The target is glutathione S-transferase from Streptomyces.

Target sequence: MQRIEFFTYPVSEQQPDLLWGIRIDGTDLRVHAADATRDLWRQEHVEPSPAEEERFLLLQHDGLPDRGIADAGRHFLGAPTPEFADSTTGSTPVLRCSCGAWSCWPLRTVITVTPETVAWSSFRQPFRKEWGELPMGPYVFDRPAYETALAEPLRLTEDPLVVPPRTAR

Starting minibinder sequence: MSEFLLNLVDEVFEEYSEVDFESEQEEADFLILRVREILEEEGIKLSSITYHRLMKYIVSRVKEEFASQ

Computed backbone of the complex, before any changes:
Amino acid sequence: MQRIEFFTYPVSEQQPDLLWGIRIDGTDLRVHAADATRDLWRQEHVEPSPAEEERFLLLQHDGLPDRGIADAGRHFLGAPTPEFADSTTGSTPVLRCSCGAWSCWPLRTVITVTPETVAWSSFRQPFRKEWGELPMGPYVFDRPAYETALAEPLRLTEDPLVVPPRTAR
Amino acid sequence: MSEFLLNLVDEVFEEYSEVDFESEQEEADFLILRVREILEEEGIKLSSITYHRLMKYIVSRVKEEFASQ
Repeated sequence: MQRIEFFTYPVSEQQPDLLWGIRIDGTDLRVHAADATRDLWRQEHVEPSPAEEERFLLLQHDGLPDRGIADAGRHFLGAPTPEFADSTTGSTPVLRCSCGAWSCWPLRTVITVTPETVAWSSFRQPFRKEWGELPMGPYVFDRPAYETALAEPLRLTEDPLVVPPRTAR
Repeated sequence: MSEFLLNLVDEVFEEYSEVDFESEQEEADFLILRVREILEEEGIKLSSITYHRLMKYIVSRVKEEFASQ
């Protein structure tokens, strides 16, 4: 079974609205997504340098805004509000597009809850239909541990994700 | 971004200029979906980088509109 951590961080010092971050086995979900999509991105384009490529991959997503998901305790247990539900796939967004919109590139997954486990499977970015299911997961979590982590997120004062700096070229 | 894409965004913003959206999030999500619909209807395929830049531009314009109110 994998270990999940939930944390919150502000959009910025000037915009204290909170975003929900996720670590799976100690690694930020945005890093998992970057690794899973690297080859797919390379098929579409090539960045000038490895640092620019890595920056782009890491920054394709940000955390979900707390105010936008209404109730994180229901959302991350697979019971999102109707505007985030997807009856076709049964999926739930777990990361948002870094552009700031929900309808661009959410990272979606099917969250399945049993009495003993929570599982995240069938990861997709819906706009990129040709990408299909992403090569990440499935992740299976101990349900009591998952619910404890969700109820008690680490409250960070800044985004913990380390990204390569933008090149001045 | 190409002049074509900038004009497309201008046209979409004008088309819905009289709509009272409840929030900047609602407006941004609506306009992004509308732009995507037009691209699909016209058979225009964008690279992921170009698409992301376009959507980010839309979000930025919506934020500017709400900031000026």

All structures and binding outcomes here are computed, not measured.

## Trial 1

What does K56->V do in the binder's third helix? It is predicted to be neutral, and the starting design remains the incumbent, the best so far. Lysine and valine both rest against target C99, suggesting that this contact needs no positive charge.

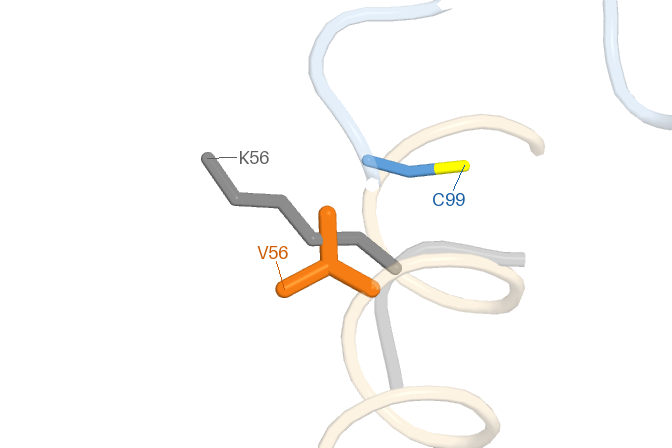
K56->V beside target C99, with the old side chain gray, the new one orange and the target blue. Only one of the repeated predictions is pictured each time, with dashes for its possible hydrogen bonds; some don't hold up in repeat predictions, and the text doesn't count them.

## Trial 2

How does the binder fare with D29->G, I32->L and R36->I in helix 2, plus Y51->T in helix 3? The predicted loss is large. In the incumbent, D29 and R36 hydrogen-bond to target S103, and Y51 lies against target C104 and W105. Glycine and isoleucine cannot make side-chain hydrogen bonds, but the variant has no reliable placement, and no single mutation can be blamed.

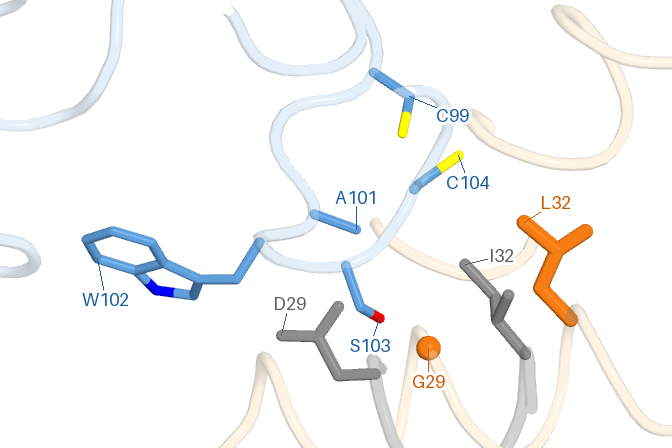
D29->G and I32->L with target C99, A101, W102, S103 and C104.

## Trial 3

What about D29->M and R36->Y, with I49->F and M55->Y in helix 3? Together they are predicted to impair binding severely. Binder I49 originally sits against target W41, H45 and F56, and binder M55 against target C99 and C104. Rigid rings might crowd these sites, though the model settles on no clear arrangement.

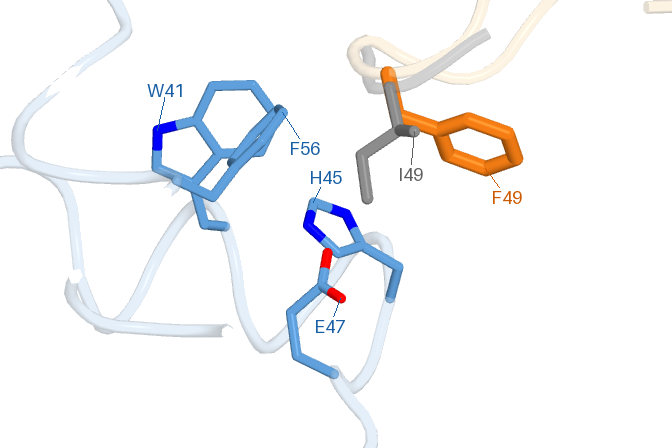
I49->F overlaid on the incumbent's pose, near target W41, H45, E47 and F56.

## Trial 4

What follows from I32->M, S48->E, I49->M and M55->S? The modelled interface deteriorates sharply, leaving the binder's position uncertain. Binder S48, early in helix 3, had hydrogen-bonded to target E44 and R128. A glutamate there could repel E44, one possible cause among several.

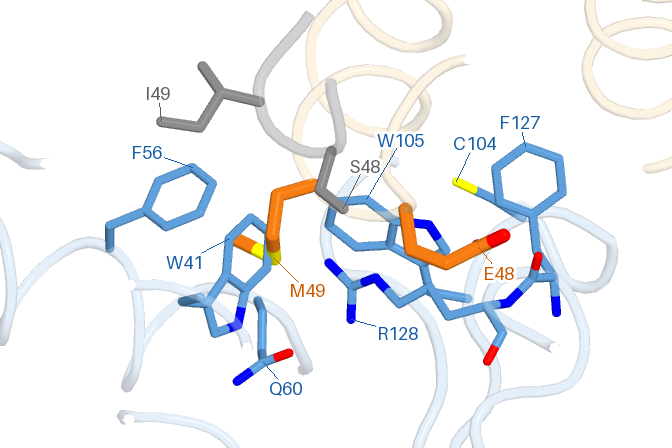
S48->E and I49->M on the incumbent's pose, with target residues including W41, F56, W105 and R128.

## Trial 5

How do R36->E, Y51->L, M55->E and V59->A affect the design? They are predicted to diminish binding greatly, and no dependable complex emerges. The three original helix 3 residues cover target C99, C104 and W105 between them, so smaller or charged replacements plausibly suit this largely nonpolar patch less well.

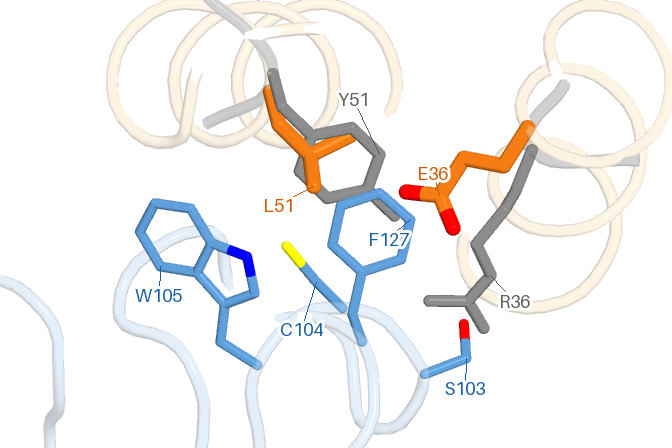
Y51->L and R36->E on the incumbent's pose, beside target S103, C104, W105 and F127.

## Trial 6

What does H52->Y do by itself in helix 3? It is predicted to be deleterious. Tyrosine keeps histidine's hydrogen bond to target S98 and its contact with W105, and also presses against target C97, S98 and C99. Binder S47 newly meets target H45. These added contacts do not explain the result.

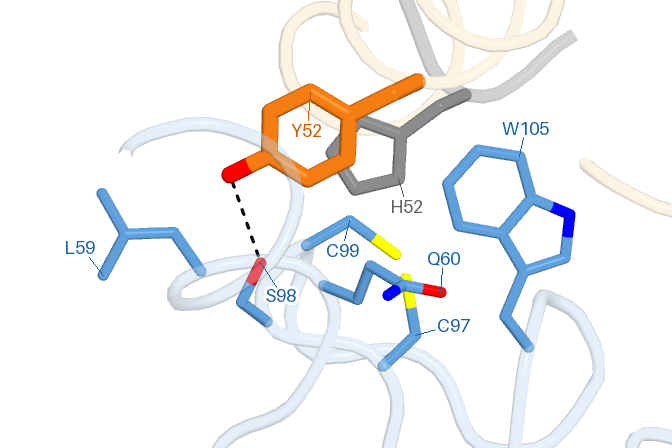
H52->Y among target residues including C97, S98, C99 and W105.

## Trial 7

What happens when I32->V shortens a helix 2 side chain by one carbon? The predicted gain is large, and this variant becomes the incumbent. Isoleucine only grazes target C99, A101 and S103, whereas valine nestles against A101, S103 and C104. The smaller branched side chain seems to fit this target loop better, even though binder D29 loses hydrogen bonds and packing with target S103.

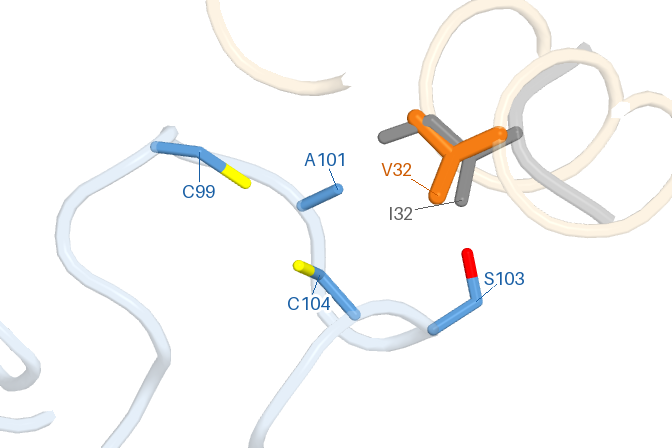
I32->V with target C99, A101, S103 and C104.

## Trial 8

With V32 carried forward, what comes of R36->S, S48->R, K56->I and V59->Y? A heavy predicted loss follows, with no trustworthy placement. The incumbent's R36 leans on target F127, its S48 on target W41 and W105, and its V59 on target C99 and G100. Shortening the first or enlarging the other two could spoil the fit.

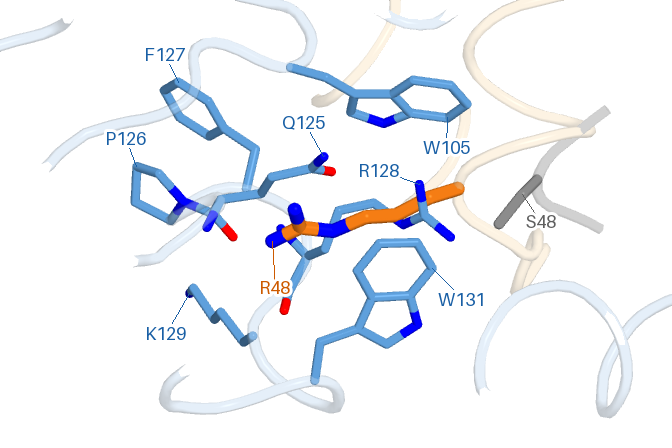
S48->R overlaid on the incumbent's pose, near target residues including W105, F127 and R128.

## Trial 9

How about R36->L, S48->K and I49->Y, with K45->R in a binder loop? The set is predicted to be strongly deleterious. Binder L36 still meets target F127, and position 45 still has no lasting partner. Binder K48 forms a salt bridge with target E44 but lacks serine's hydrogen bond to target R128, while Y49 only brushes target E47 and F56. The new charge pair may not repay the lost bond and isoleucine's packing.

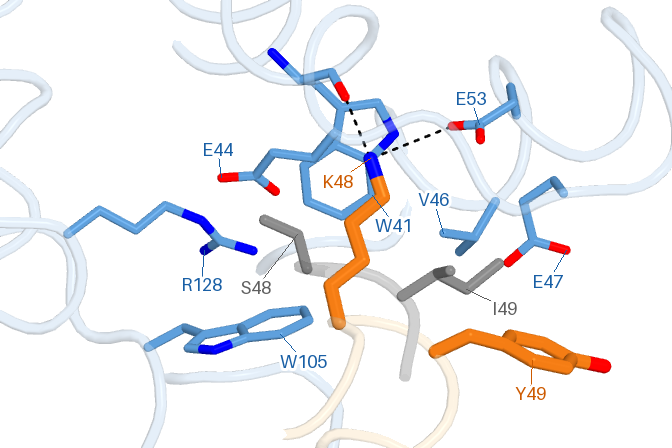
S48->K and I49->Y with target residues including W41, E44, E47 and R128.

## Trial 10

What does H52->Y do now that the binder carries V32? Again it is predicted to impair binding. Both rings hydrogen-bond to target S98 and touch C99 and W105, and tyrosine adds target C97, so the contacts leave the decline unexplained.

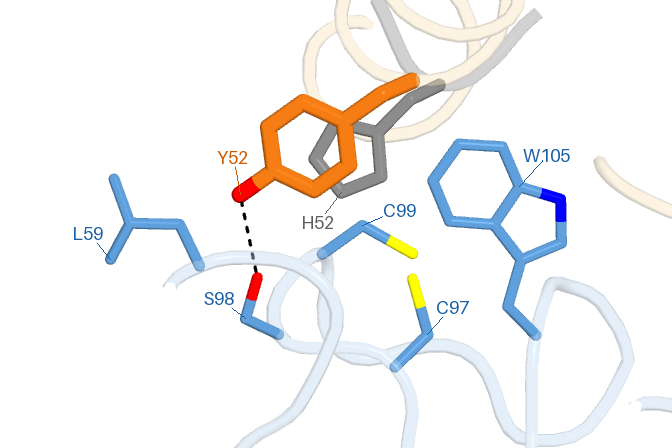
H52->Y beside target L59, C97, S98, C99 and W105.

## Trial 11

What is the effect of A28->I in helix 2? Predicted binding is about the same, so alanine stays. Isoleucine reaches target A101, where alanine has no stable contact, and binder D29 regains hydrogen bonds to target S103. Binder V59 loses target G100, however, and the changes may cancel.

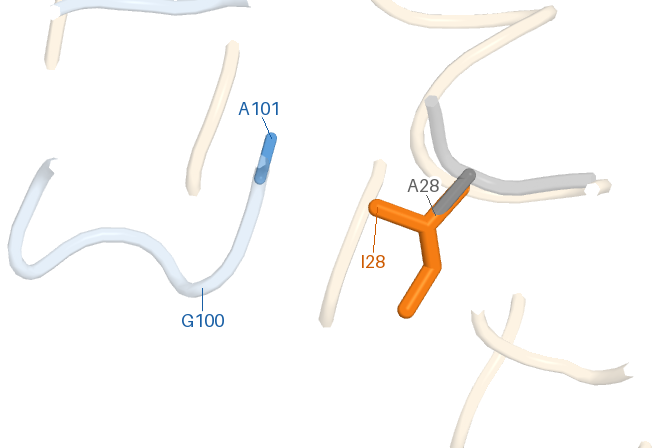
A28->I near target G100 and A101.

## Trial 12

Where does the loop mutation S47->G lead when joined by I49->R, R53->K and M55->L? The modelled interface deteriorates badly, and the binder cannot be placed with confidence. Arginine puts a charge where isoleucine met target W41 and F56, and glycine may loosen the loop, but neither effect is isolated.

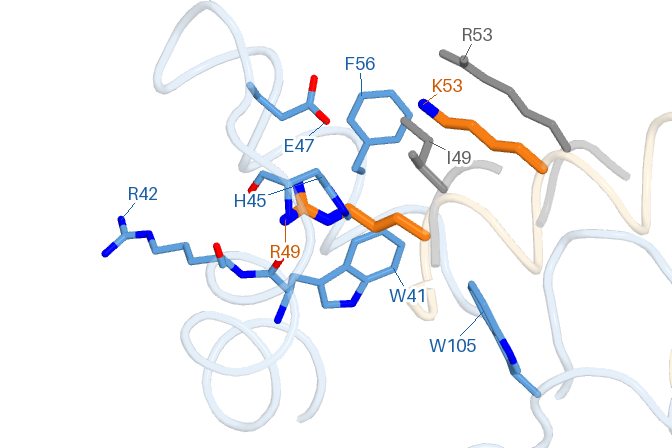
I49->R and R53->K on the incumbent's pose, with target residues including W41, H45 and F56.

## Trial 13

How does K56->V behave alongside V32? It is again predicted to be neutral and is not kept. Valine preserves the contact with target C99, while binder V59 parts from target G100, apparently at little cost.

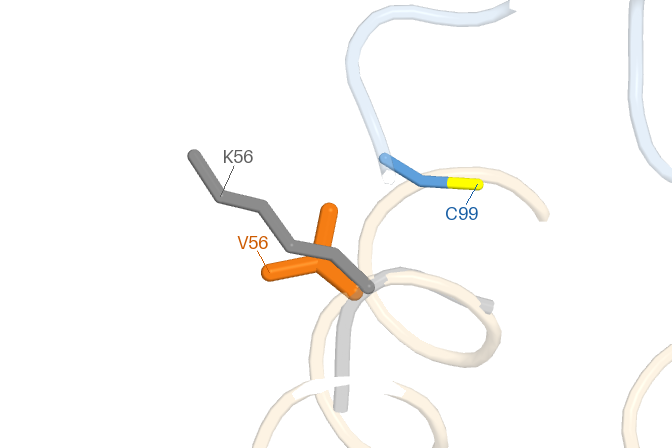
K56->V next to target C99.

## Trial 14

What if Y51->F removes a hydroxyl from helix 3? This is predicted to diminish binding greatly. Tyrosine lies against target C104 and W105, while the phenylalanine variant finds no convincing position. The hydroxyl has no modelled hydrogen bond to the target, so the contacts offer no clear reason.

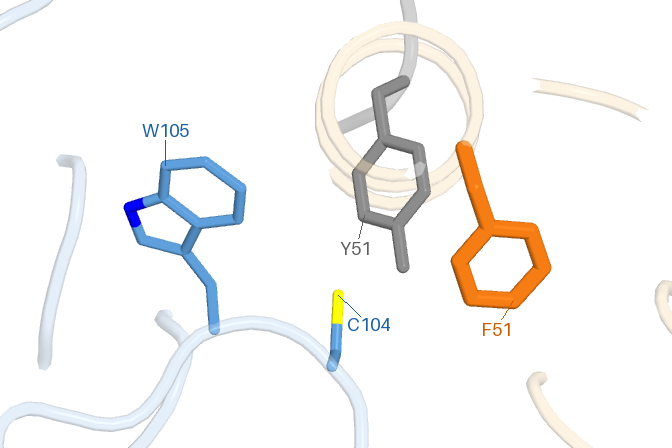
Y51->F with target C104 and W105.

## Trial 15

What results from E11->D in helix 1 together with Y51->F, H52->Y and Y57->H in helix 3? The combination is predicted to improve binding, and all four mutations enter the incumbent. Binder F51 retains the contacts with target C104 and W105. Binder Y52 keeps the hydrogen bond to target S98 and spreads across target F56, C97, S98, C99 and W105. Binder R36 gains a hydrogen bond to the backbone of target C104, while the backbone of binder S48 loses one to target E44.

Binder positions 11 and 57 make no persistent target contact before or after. Since each mutation at 51 or 52 alone brings a predicted loss, their effects seem to depend on each other or on these two accompanying changes.

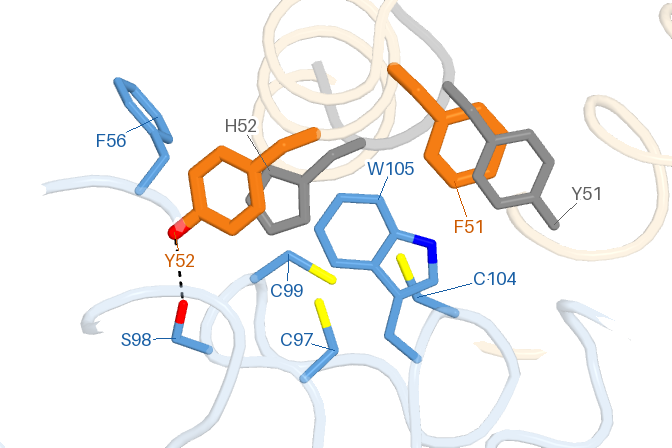
H52->Y and Y51->F among target F56, C97, S98, C99, C104 and W105.

## Trial 16

How does the new incumbent respond to Q25->D in helix 2? It suffers a large predicted loss. Glutamine hydrogen-bonds to target R96 and the G100 backbone and rests on target W102. Aspartate holds none of these, perhaps because it is shorter and cannot donate a side-chain hydrogen bond. The binder also shifts, and among other changes its R53 loses a salt bridge with target E52.

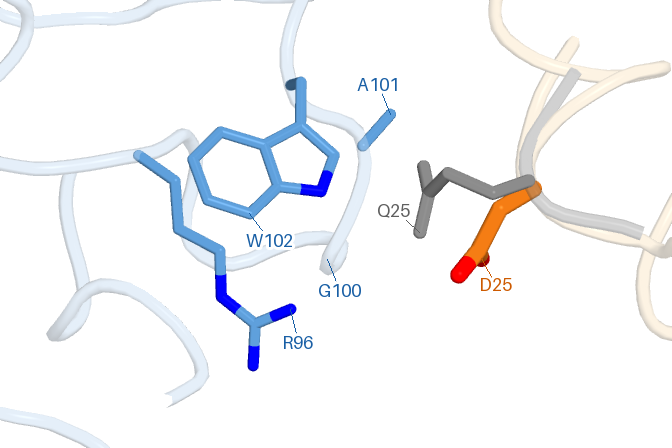
Q25->D with target R96, G100, A101 and W102.

## Trial 17

What do D29->G, V32->S, I49->M and R53->W do together? They are predicted to impair binding severely, leaving no well-defined complex. The binder gives up the aspartate against target W102, the valine against target A101, S103 and C104, the isoleucine against target F56, and the arginine paired with target E52. Any of these could contribute.

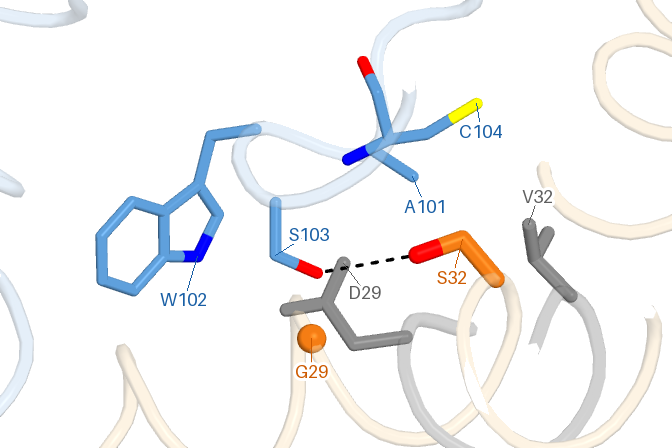
V32->S and D29->G beside target A101, W102, S103 and C104.

## What the predictions favor

The best design comes from trial 15 and carries E11->D, I32->V, Y51->F, H52->Y and Y57->H. It is predicted to bind far better than the starting design, with a confidently modelled interface.

Final sequence: MSEFLLNLVDDVFEEYSEVDFESEQEEADFLVLRVREILEEEGIKLSSITFYRLMKHIVSRVKEEFASQ

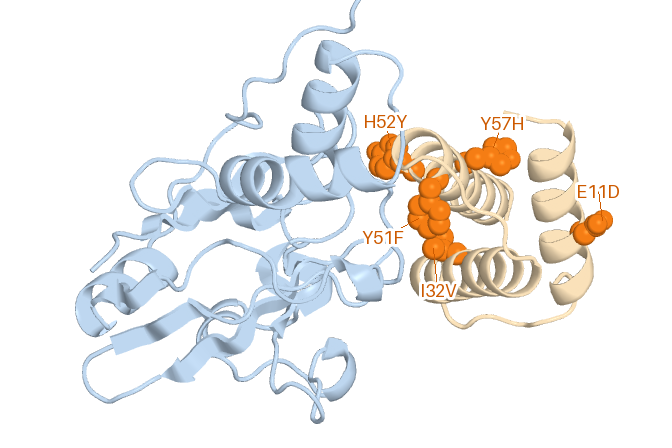
The final complex, with the target pale blue, the binder pale orange and the mutated side chains as orange spheres.

The predictions favor a binder whose second and third helices fit closely around the target loop from R96 to W105. The clearest preferences are valine over isoleucine at binder position 32 and glutamine over aspartate at 25, suggesting compact packing at the first and a longer hydrogen-bonding reach at the second. Binder D29 and R36 bond to the target backbone, though neither is tested alone.

In helix 3, aromatic F51 and Y52 and nonpolar M55 and V59 together cover target C99, C104 and W105. The F51 and Y52 pair is favored only as tested, alongside D11 and H57. Small, polar S48 bonds to target R128, hydrophobic I49 meets target F56, and positive R53 pairs with target E52. Binder position 56 accepts lysine or valine.

The predictions argue against introducing F51 or Y52 singly, and against replacing several of the binder's D29, R36, S48, I49 and M55 at once, which brings a large predicted loss in every combination tried.